The target was a calycin-like domain-containing protein from Bacteroides heparinolyticus.

Target sequence: MIPAAKSIAGSYKGDIKCVVGKSESTFENIAFSLAAPNDATVDITVGTFGNPPMAVPAFTVKGVKVTGTDGAYALPATEFSGTTDAGKKYSGTLQGTFAQEKLIVQIKLQYGAMPMPLICTFTGMKQK

Starting binder: QKKFDFDLFLYPYKKGDYYYLKIIIKRKNKGKIEMKITVEFTSKDDMIELKNELIDETDRLKNQ

A model of the two together, with the target as the first chain:
Amino acid sequence: MIPAAKSIAGSYKGDIKCVVGKSESTFENIAFSLAAPNDATVDITVGTFGNPPMAVPAFTVKGVKVTGTDGAYALPATEFSGTTDAGKKYSGTLQGTFAQEKLIVQIKLQYGAMPMPLICTFTGMKQK
Amino acid sequence: QKKFDFDLFLYPYKKGDYYYLKIIIKRKNKGKIEMKITVEFTSKDDMIELKNELIDETDRLKNQ
């Protein structure tokens, strides 16, 4: 039996749909990278998405729990915060599911001076 | 020289009790709109803060 975190670790490519208030945008070919430093959690690196100067630079959410067995896994909500290299503060929650090599991640992101959260959904496939 | 290939248009305005920032991002070489969003604020200072953040980021990208 391969541990849950190790089972989903890897690189992913897909689309991220972002809702900001009443506006919706989709960004294609976004990279998510999942590293499994132990059997129970992954660190998720969210690749840069969006259009400059409103792009969100890459950031990492550490300690995301992975539950489930036999190819069907859940990522219960994990709260996160940080500061980008340019000094922008961010925070939010991340949760998701994995099945059949497809990762779906929902992120509620407070970013910089935006007055409302970015509600983002990543849908991507595990890369070989 | 990297990725400075856009034009940024910022239109602050007030309507009723709210402040707005209309944000338009166009690709320089094609003139196509890459993003068009209007953000609502209850505070003029919060609206100006986002406006300045976008200007500062644009300047940072120009100087890379």
């Amino acid at each position: 039996m391969i541990p849950a975190a190790k089972s989903i670790a890897g690189s992913y490519k897909g689309d991220i749909k972002c809702v900001v208030g009443k506006s919706e945008s989709t960004f294609e070919n976004i990279a998510f990278s999942l590293a499994a430093p132990n059997d129970a959690t992954v660190d998720i690196t969210v690749g840069t998405f969006g259009n400059p100067p409103m792009a969100v630079p890459a950031f990492t959410v550490k300690g995301v729990k992975v539950t489930g067995t036999d190819g069907a896994y859940a990522l219960p909500a994990t709260e996160f915060s940080g500061t980008t290299d340019a000094g922008k503060k961010y925070s939010g929650t991340l949760q998701g599911t994995f099945a059949q090599e497809k990762l779906i991640v929902q992120i509620k992101l407070q970013y910089g001076a935006m007055p409302m959260p970015l509600i983002c959904t990543f849908t991507g496939m595990k890369q070989k | 020289q990297k990725k400075f290939d856009f034009d940024l248009f910022l239109y602050p305005y007030k309507k009723g009790d709210y402040y707005y920032l209309k944000i338009i991002i166009k690709r320089k070489n094609k003139g196509k709109i890459e993003m068009k969003i209007t953000v609502e604020f209850t505070s003029k200072d919060d609206m100006i803060e986002l406006k300045n953040e976008l200007i500062d980021e644009t300047d940072r990208l120009k100087n890379q």

Every structure and binding effect here was predicted by computer, and none was measured at the bench.

We begin with Met35Gln, on the binder's third strand, where methionine lay against the target's Met54. With this edit, the binder likely ranked above the starting design, and it became the running best. Glutamine hydrogen-bonded to the target's Ser25 and Asn51, so an amide probably suited this polar spot.

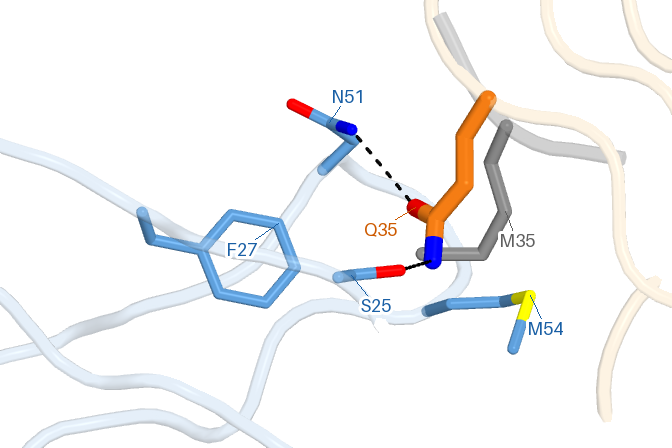
Met35Gln near the target's Ser25, Phe27, Asn51 and Met54, with the old side chain gray, the new one orange and target residues blue. Each close-up shows one of several predicted models, with close polar atoms joined by dashes; some don't hold up in repeat predictions, and the text doesn't count them.

Next door came Glu34Leu, where glutamate only grazed the target's Asn51. Next to the running best, this variant was predicted to bind better, and we carry it forward. Leucine also just grazed Asn51, and the binder's Gln35 lost its bond to Ser25, so the contacts did not explain the gain.

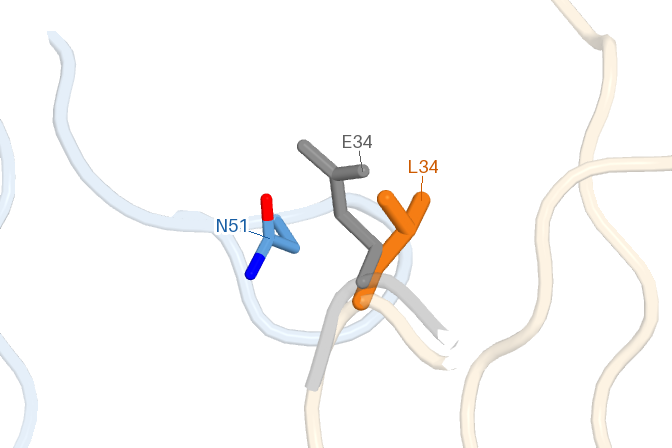
Glu34Leu beside the target's Asn51.

Glu57Asn took us to the binder's helix, where glutamate touched the target's Pro53 and formed a salt bridge with its Lys88. The edit yielded a binder expected to grip far less firmly than the running best. Asparagine hydrogen-bonded to Lys88 and the Pro53 backbone, but the binder's Arg60 now sat near Lys88. Repulsion between those positive charges may have contributed.

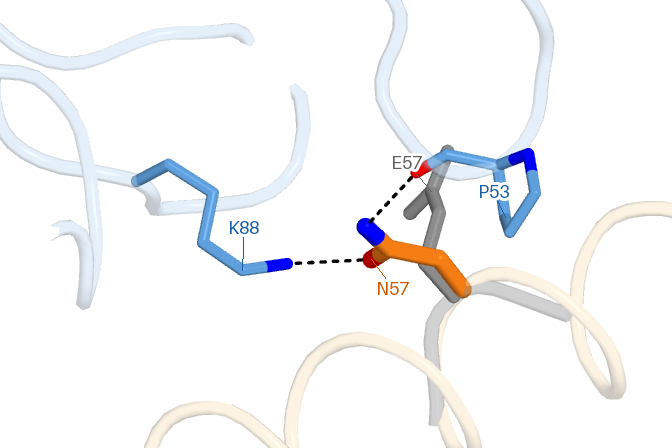
Glu57Asn with the target's Pro53 and Lys88.

Round four combined Phe6Ile+Ile25Leu+Phe41Ile+Glu53Met. On the target, Phe6 had touched Pro52 and Pro53; Ile25, Asn51, Pro53 and Met54; and Phe41, Pro115. Glu53 had met Lys88, Gly112 and Ala113, hydrogen-bonding to the alanine's backbone. The prediction was far looser binding than the running best. Leu25 kept its partners, but Ile6 lost Pro53, Ile41 lost steady contact, and Met53 gave up the hydrogen bond. Any of these losses could have mattered.

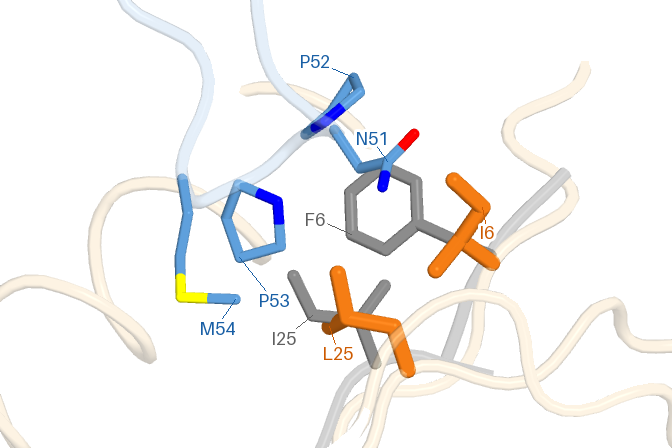
Ile25Leu and Phe6Ile by the target's Asn51, Pro52, Pro53 and Met54.

Then came Ile25Gln+Gln35Asn+Glu49Ala+Leu61Glu. Ile25 had rested on the target's Asn51, Pro53 and Met54, Gln35 had bonded to Asn51, Glu49 had touched Ala113, and Leu61 had brushed Pro52 and Pro53. With these edits, the binder likely ranked far below the running best. Its placement was too uncertain to read contacts from, though a polar residue at 25, facing a greasy patch, was one suspect.

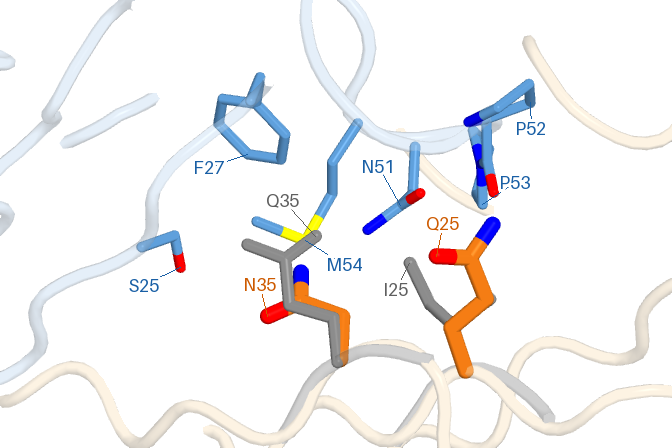
Ile25Gln and Gln35Asn, overlaid on the earlier design's pose, near the target's Ser25, Asn51, Pro53 and Met54.

In Phe6Trp+Glu49Leu+Leu54Met+Arg60Gln, the original residues had touched, in order, the target's Pro52 and Pro53, Ala113, Pro53, and Ala86. Next to the running best, the variant bound far worse in the prediction. Trp6 and Leu49 kept those partners, the binder's new Met54 shifted from Pro53 to the target's own Met54, and Gln60 had no lasting contact. The fit around the prolines may have suffered, but no edit was isolated.

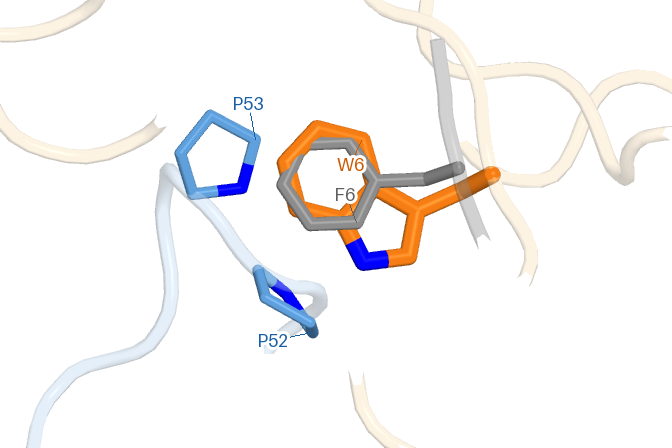
Phe6Trp against the target's Pro52 and Pro53.

Round seven, Phe4Tyr+Ile33Val+Met47Arg+Asp59Asn, changed two loop and two helix residues, none in steady contact with the target. It yielded a binder modelled to grip more firmly, which became the running best. The new residues also stayed off the target, while Gln35 regained its bond to the target's Ser25. The benefit was perhaps indirect, and belonged to the set as a whole.

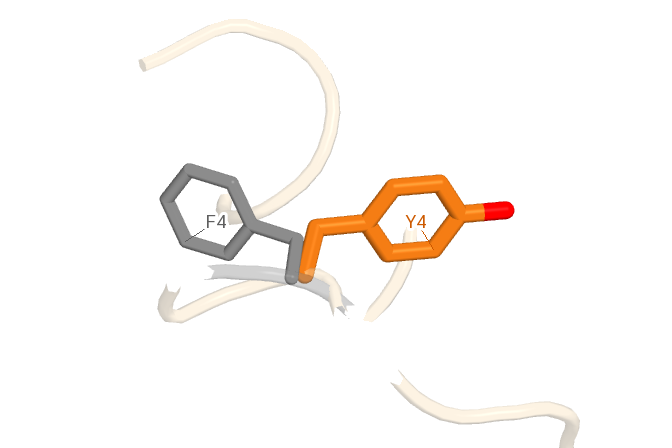
Phe4Tyr, with no target residue near enough to draw.

Now consider Leu54Trp, where the binder's helix leaned on the target's Pro53. This one was computed to be far looser than the running best. Tryptophan reached the target's Pro53, Met54 and Met114, so touching more was no help. The earlier methionine here had also come with a large drop, suggesting a space shaped for leucine.

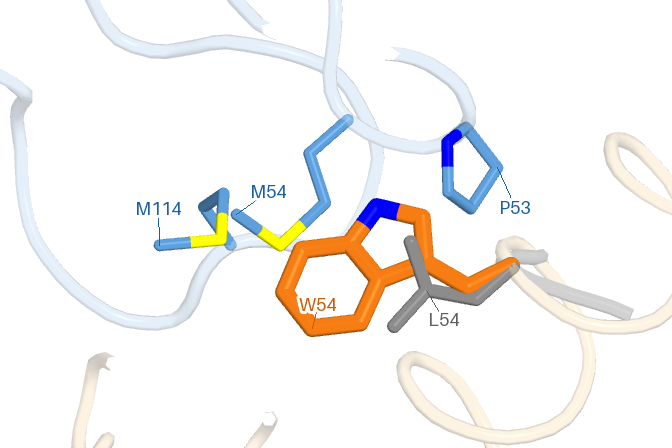
Leu54Trp among the target's Pro53, Met54 and Met114.

Phe6Gly+Lys32Arg+Ile37Pro+Val39Leu followed. Phe6 had covered the target's Pro52 and Pro53, and Lys32 had no steady partner. Ile37 had touched the target's Val20, Ser23 and Met54, and Val39 its Met114, Pro115 and Met116. With these edits, the binder likely ranked far below the running best. Gly6 lost both prolines, Pro37 kept only Met54, Leu39 lost Met116, and the salt bridge to Lys88 disappeared. Beyond the lost packing, glycine and proline may have unsettled the binder's strands.

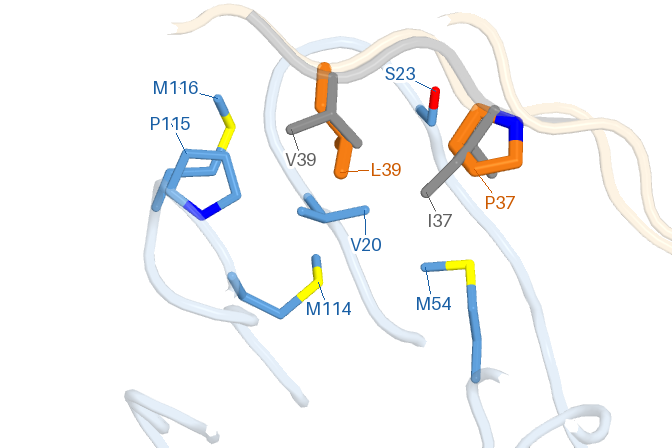
Val39Leu and Ile37Pro near the target's Val20, Ser23, Met54, Met114, Pro115 and Met116.

Round ten was Phe6Tyr+Leu8Met+Glu49Val+Glu57Thr. Phe6, Leu8 and Glu57 had all touched the target's Pro53, with Phe6 also on Pro52 and Glu57 paired with Lys88; Glu49 had touched Ala113. The variant was predicted to bind about as well as the running best, which stayed in place. Tyr6 kept only Pro52, Met8 kept Pro53, and Val49 skimmed Ala113. Thr57 held Pro53 and hydrogen-bonded to Lys88. So the salt bridge seemed dispensable in this company, and its loss alone might not explain the asparagine result.

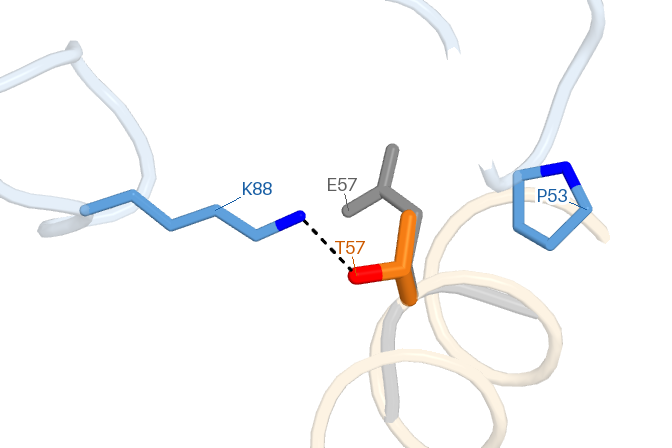
Glu57Thr with the target's Pro53 and Lys88.

Glu40Ala changed a third-strand residue that only brushed the target's Pro115 and Met116. It yielded a binder expected to grip about as firmly, and was not adopted. Alanine brushed the same pair, although the binder's Val39 slipped off Met114 and Met116. The glutamate side chain apparently contributed little.

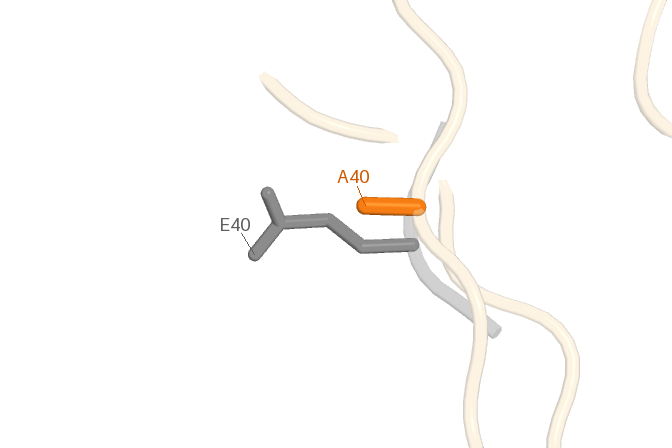
Glu40Ala, with no target residue close enough to appear.

Next was Phe6Val+Ile25Gln+Leu34Thr+Glu40Tyr. Phe6 and Ile25 had lain along the target's Asn51-to-Met54 loop, while Leu34 grazed Asn51 and Glu40 grazed Pro115 and Met116. The prediction flagged this as far looser than the running best. Tyr40 rested on Met116 and Gln25 bonded to the backbone of Asn51 and Pro52, but Val6 hardly reached the prolines and Gln35 lost its hydrogen bonds. The new polar contacts may have been a poor substitute for nonpolar packing.

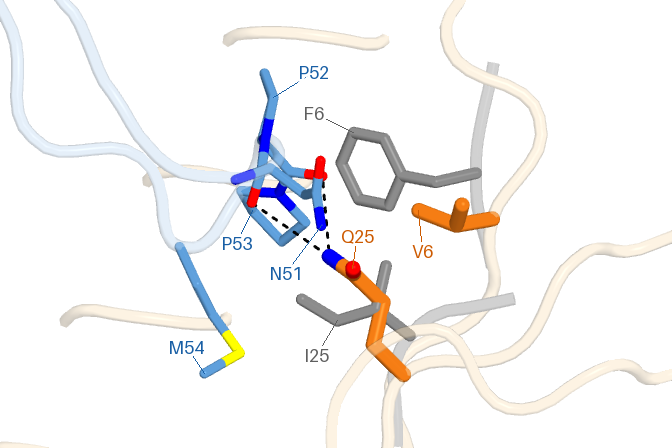
Ile25Gln and Phe6Val along the target's Asn51, Pro52, Pro53 and Met54.

In Phe6Tyr+Glu40Phe+Phe41Tyr+Leu50Ala, Phe6 had touched the target's Pro52 and Pro53, Glu40 had skimmed Pro115 and Met116, Phe41 had rested on Pro115, and Leu50 on Ala113 and Met114. With these edits, the binder likely ranked far below the running best. Tyr6 kept only Pro52, Phe40 met Met116, and Tyr41 stayed on Pro115, while Ala50 lost Met114 and scarcely reached Ala113. Since Tyr6 had been tolerated before, shrinking Leu50 was a plausible, unproven cause.

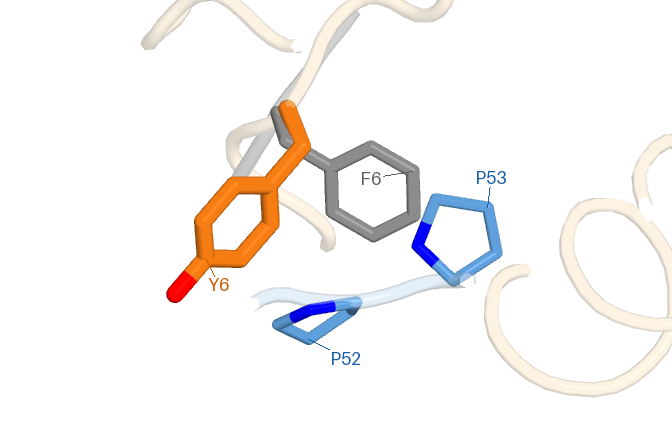
Phe6Tyr beside the target's Pro52 and Pro53.

Glu49Gly removed a helix side chain that touched the target's Ala113. Next to the running best, the variant was computed to bind about equally well, and was not kept. Glycine made only a glancing contact with Ala113, so this side chain probably mattered little.

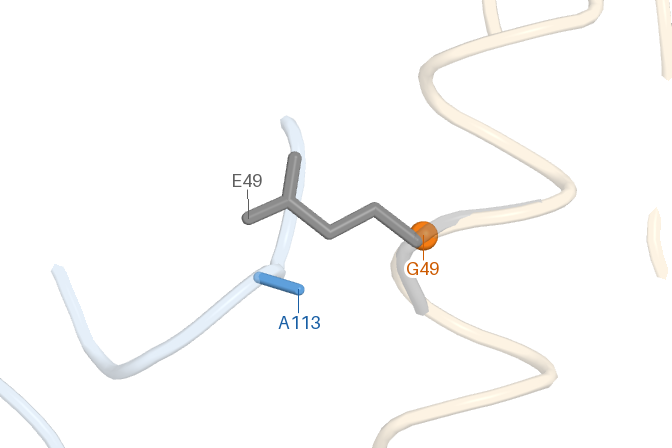
Glu49Gly near the target's Ala113.

Gln35Trp returned to the glutamine that hydrogen-bonded to the target's Ser25 and Asn51. It yielded a binder predicted to grip less firmly than the running best. Tryptophan kept a bond to Ser25 and pressed against the target's Phe27, Gly50, Asn51 and Met54, but lost the bond to Asn51. As with the original methionine, nonpolar contact seemed worth less here than glutamine's amide.

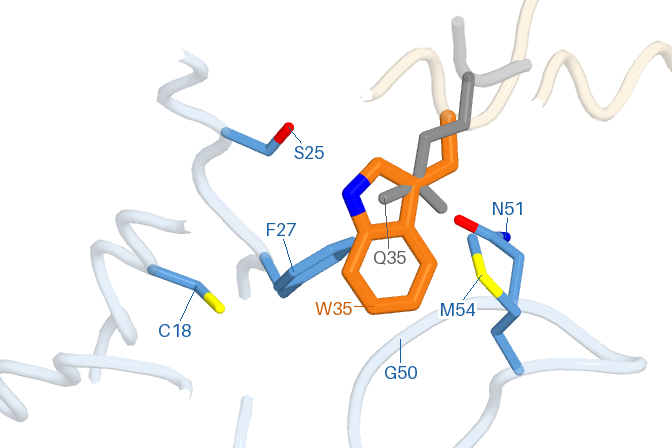
Gln35Trp among the target's Ser25, Phe27, Gly50, Asn51 and Met54.

Phe41Trp enlarged the ring resting on the target's Pro115. The edit was flagged as probably looser than the running best. Tryptophan still lay on Pro115, but the binder's Val39 lost the target's Met114, hinting that the extra bulk disturbed neighboring packing.

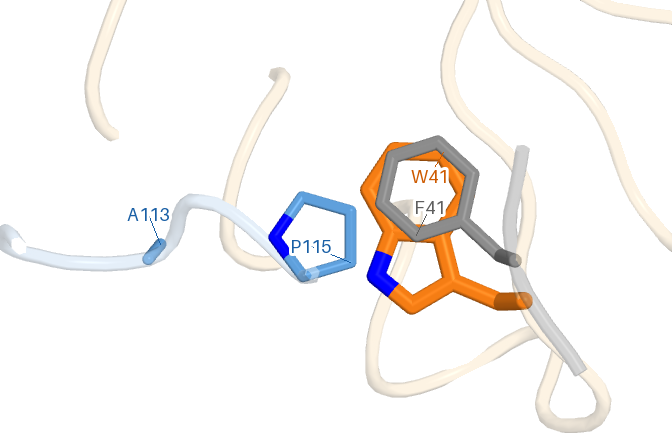
Phe41Trp by the target's Ala113 and Pro115.

The overall best was therefore the round-seven design, carrying Phe4Tyr+Ile33Val+Glu34Leu+Gln35 in place of Met35, together with Met47Arg+Asp59Asn. It was predicted to bind far better than the start, with a confidently modelled interface.

Final binder: QKKYDFDLFLYPYKKGDYYYLKIIIKRKNKGKVLQKITVEFTSKDDRIELKNELIDETNRLKNQ

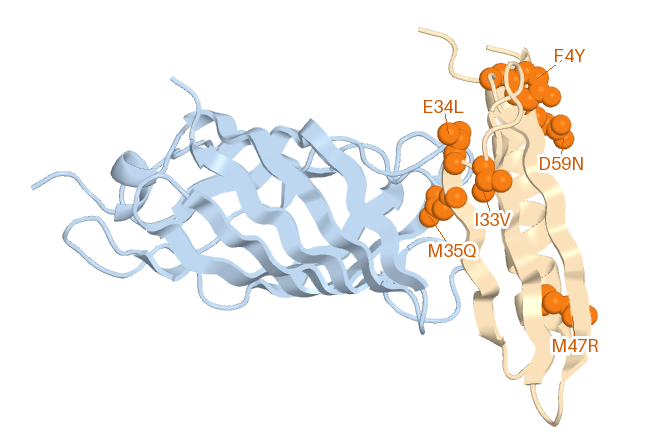
The final complex, with the target pale blue, the binder pale orange and side chains that differ from the start as orange spheres.

So what did this target want? The predictions favored nonpolar cover for two of its loops. Around the target's Pro52, Pro53 and Met54, that came from the binder's Phe6, Leu8, Ile23, Ile25 and Leu54, with Ile37 extending to the target's Val20 and Ser23. Along the target's Ala113 to Met116, it came from the binder's Val39, Phe41 and Leu50. Many of these positions were changed only in groups, and Ile23 never, so their individual weights remained uncertain.

For polar contacts, the predictions favored glutamine at binder position 35, facing the target's Ser25 and Asn51. The best design also kept Glu53 bonded to the target's Ala113 backbone and Glu57 paired with its Lys88, though threonine at 57 was tolerated in one combination. Leucine beat glutamate at 34 for unclear reasons, and positions 40 and 49 accepted small residues.

The predictions argued against tryptophan at 35, 41 or 54, and asparagine at 57. More tentatively, they disfavored glutamine at 25, proline at 37, and smaller side chains at 6 or 50. On this surface, a close fit appeared to count for more than added bulk.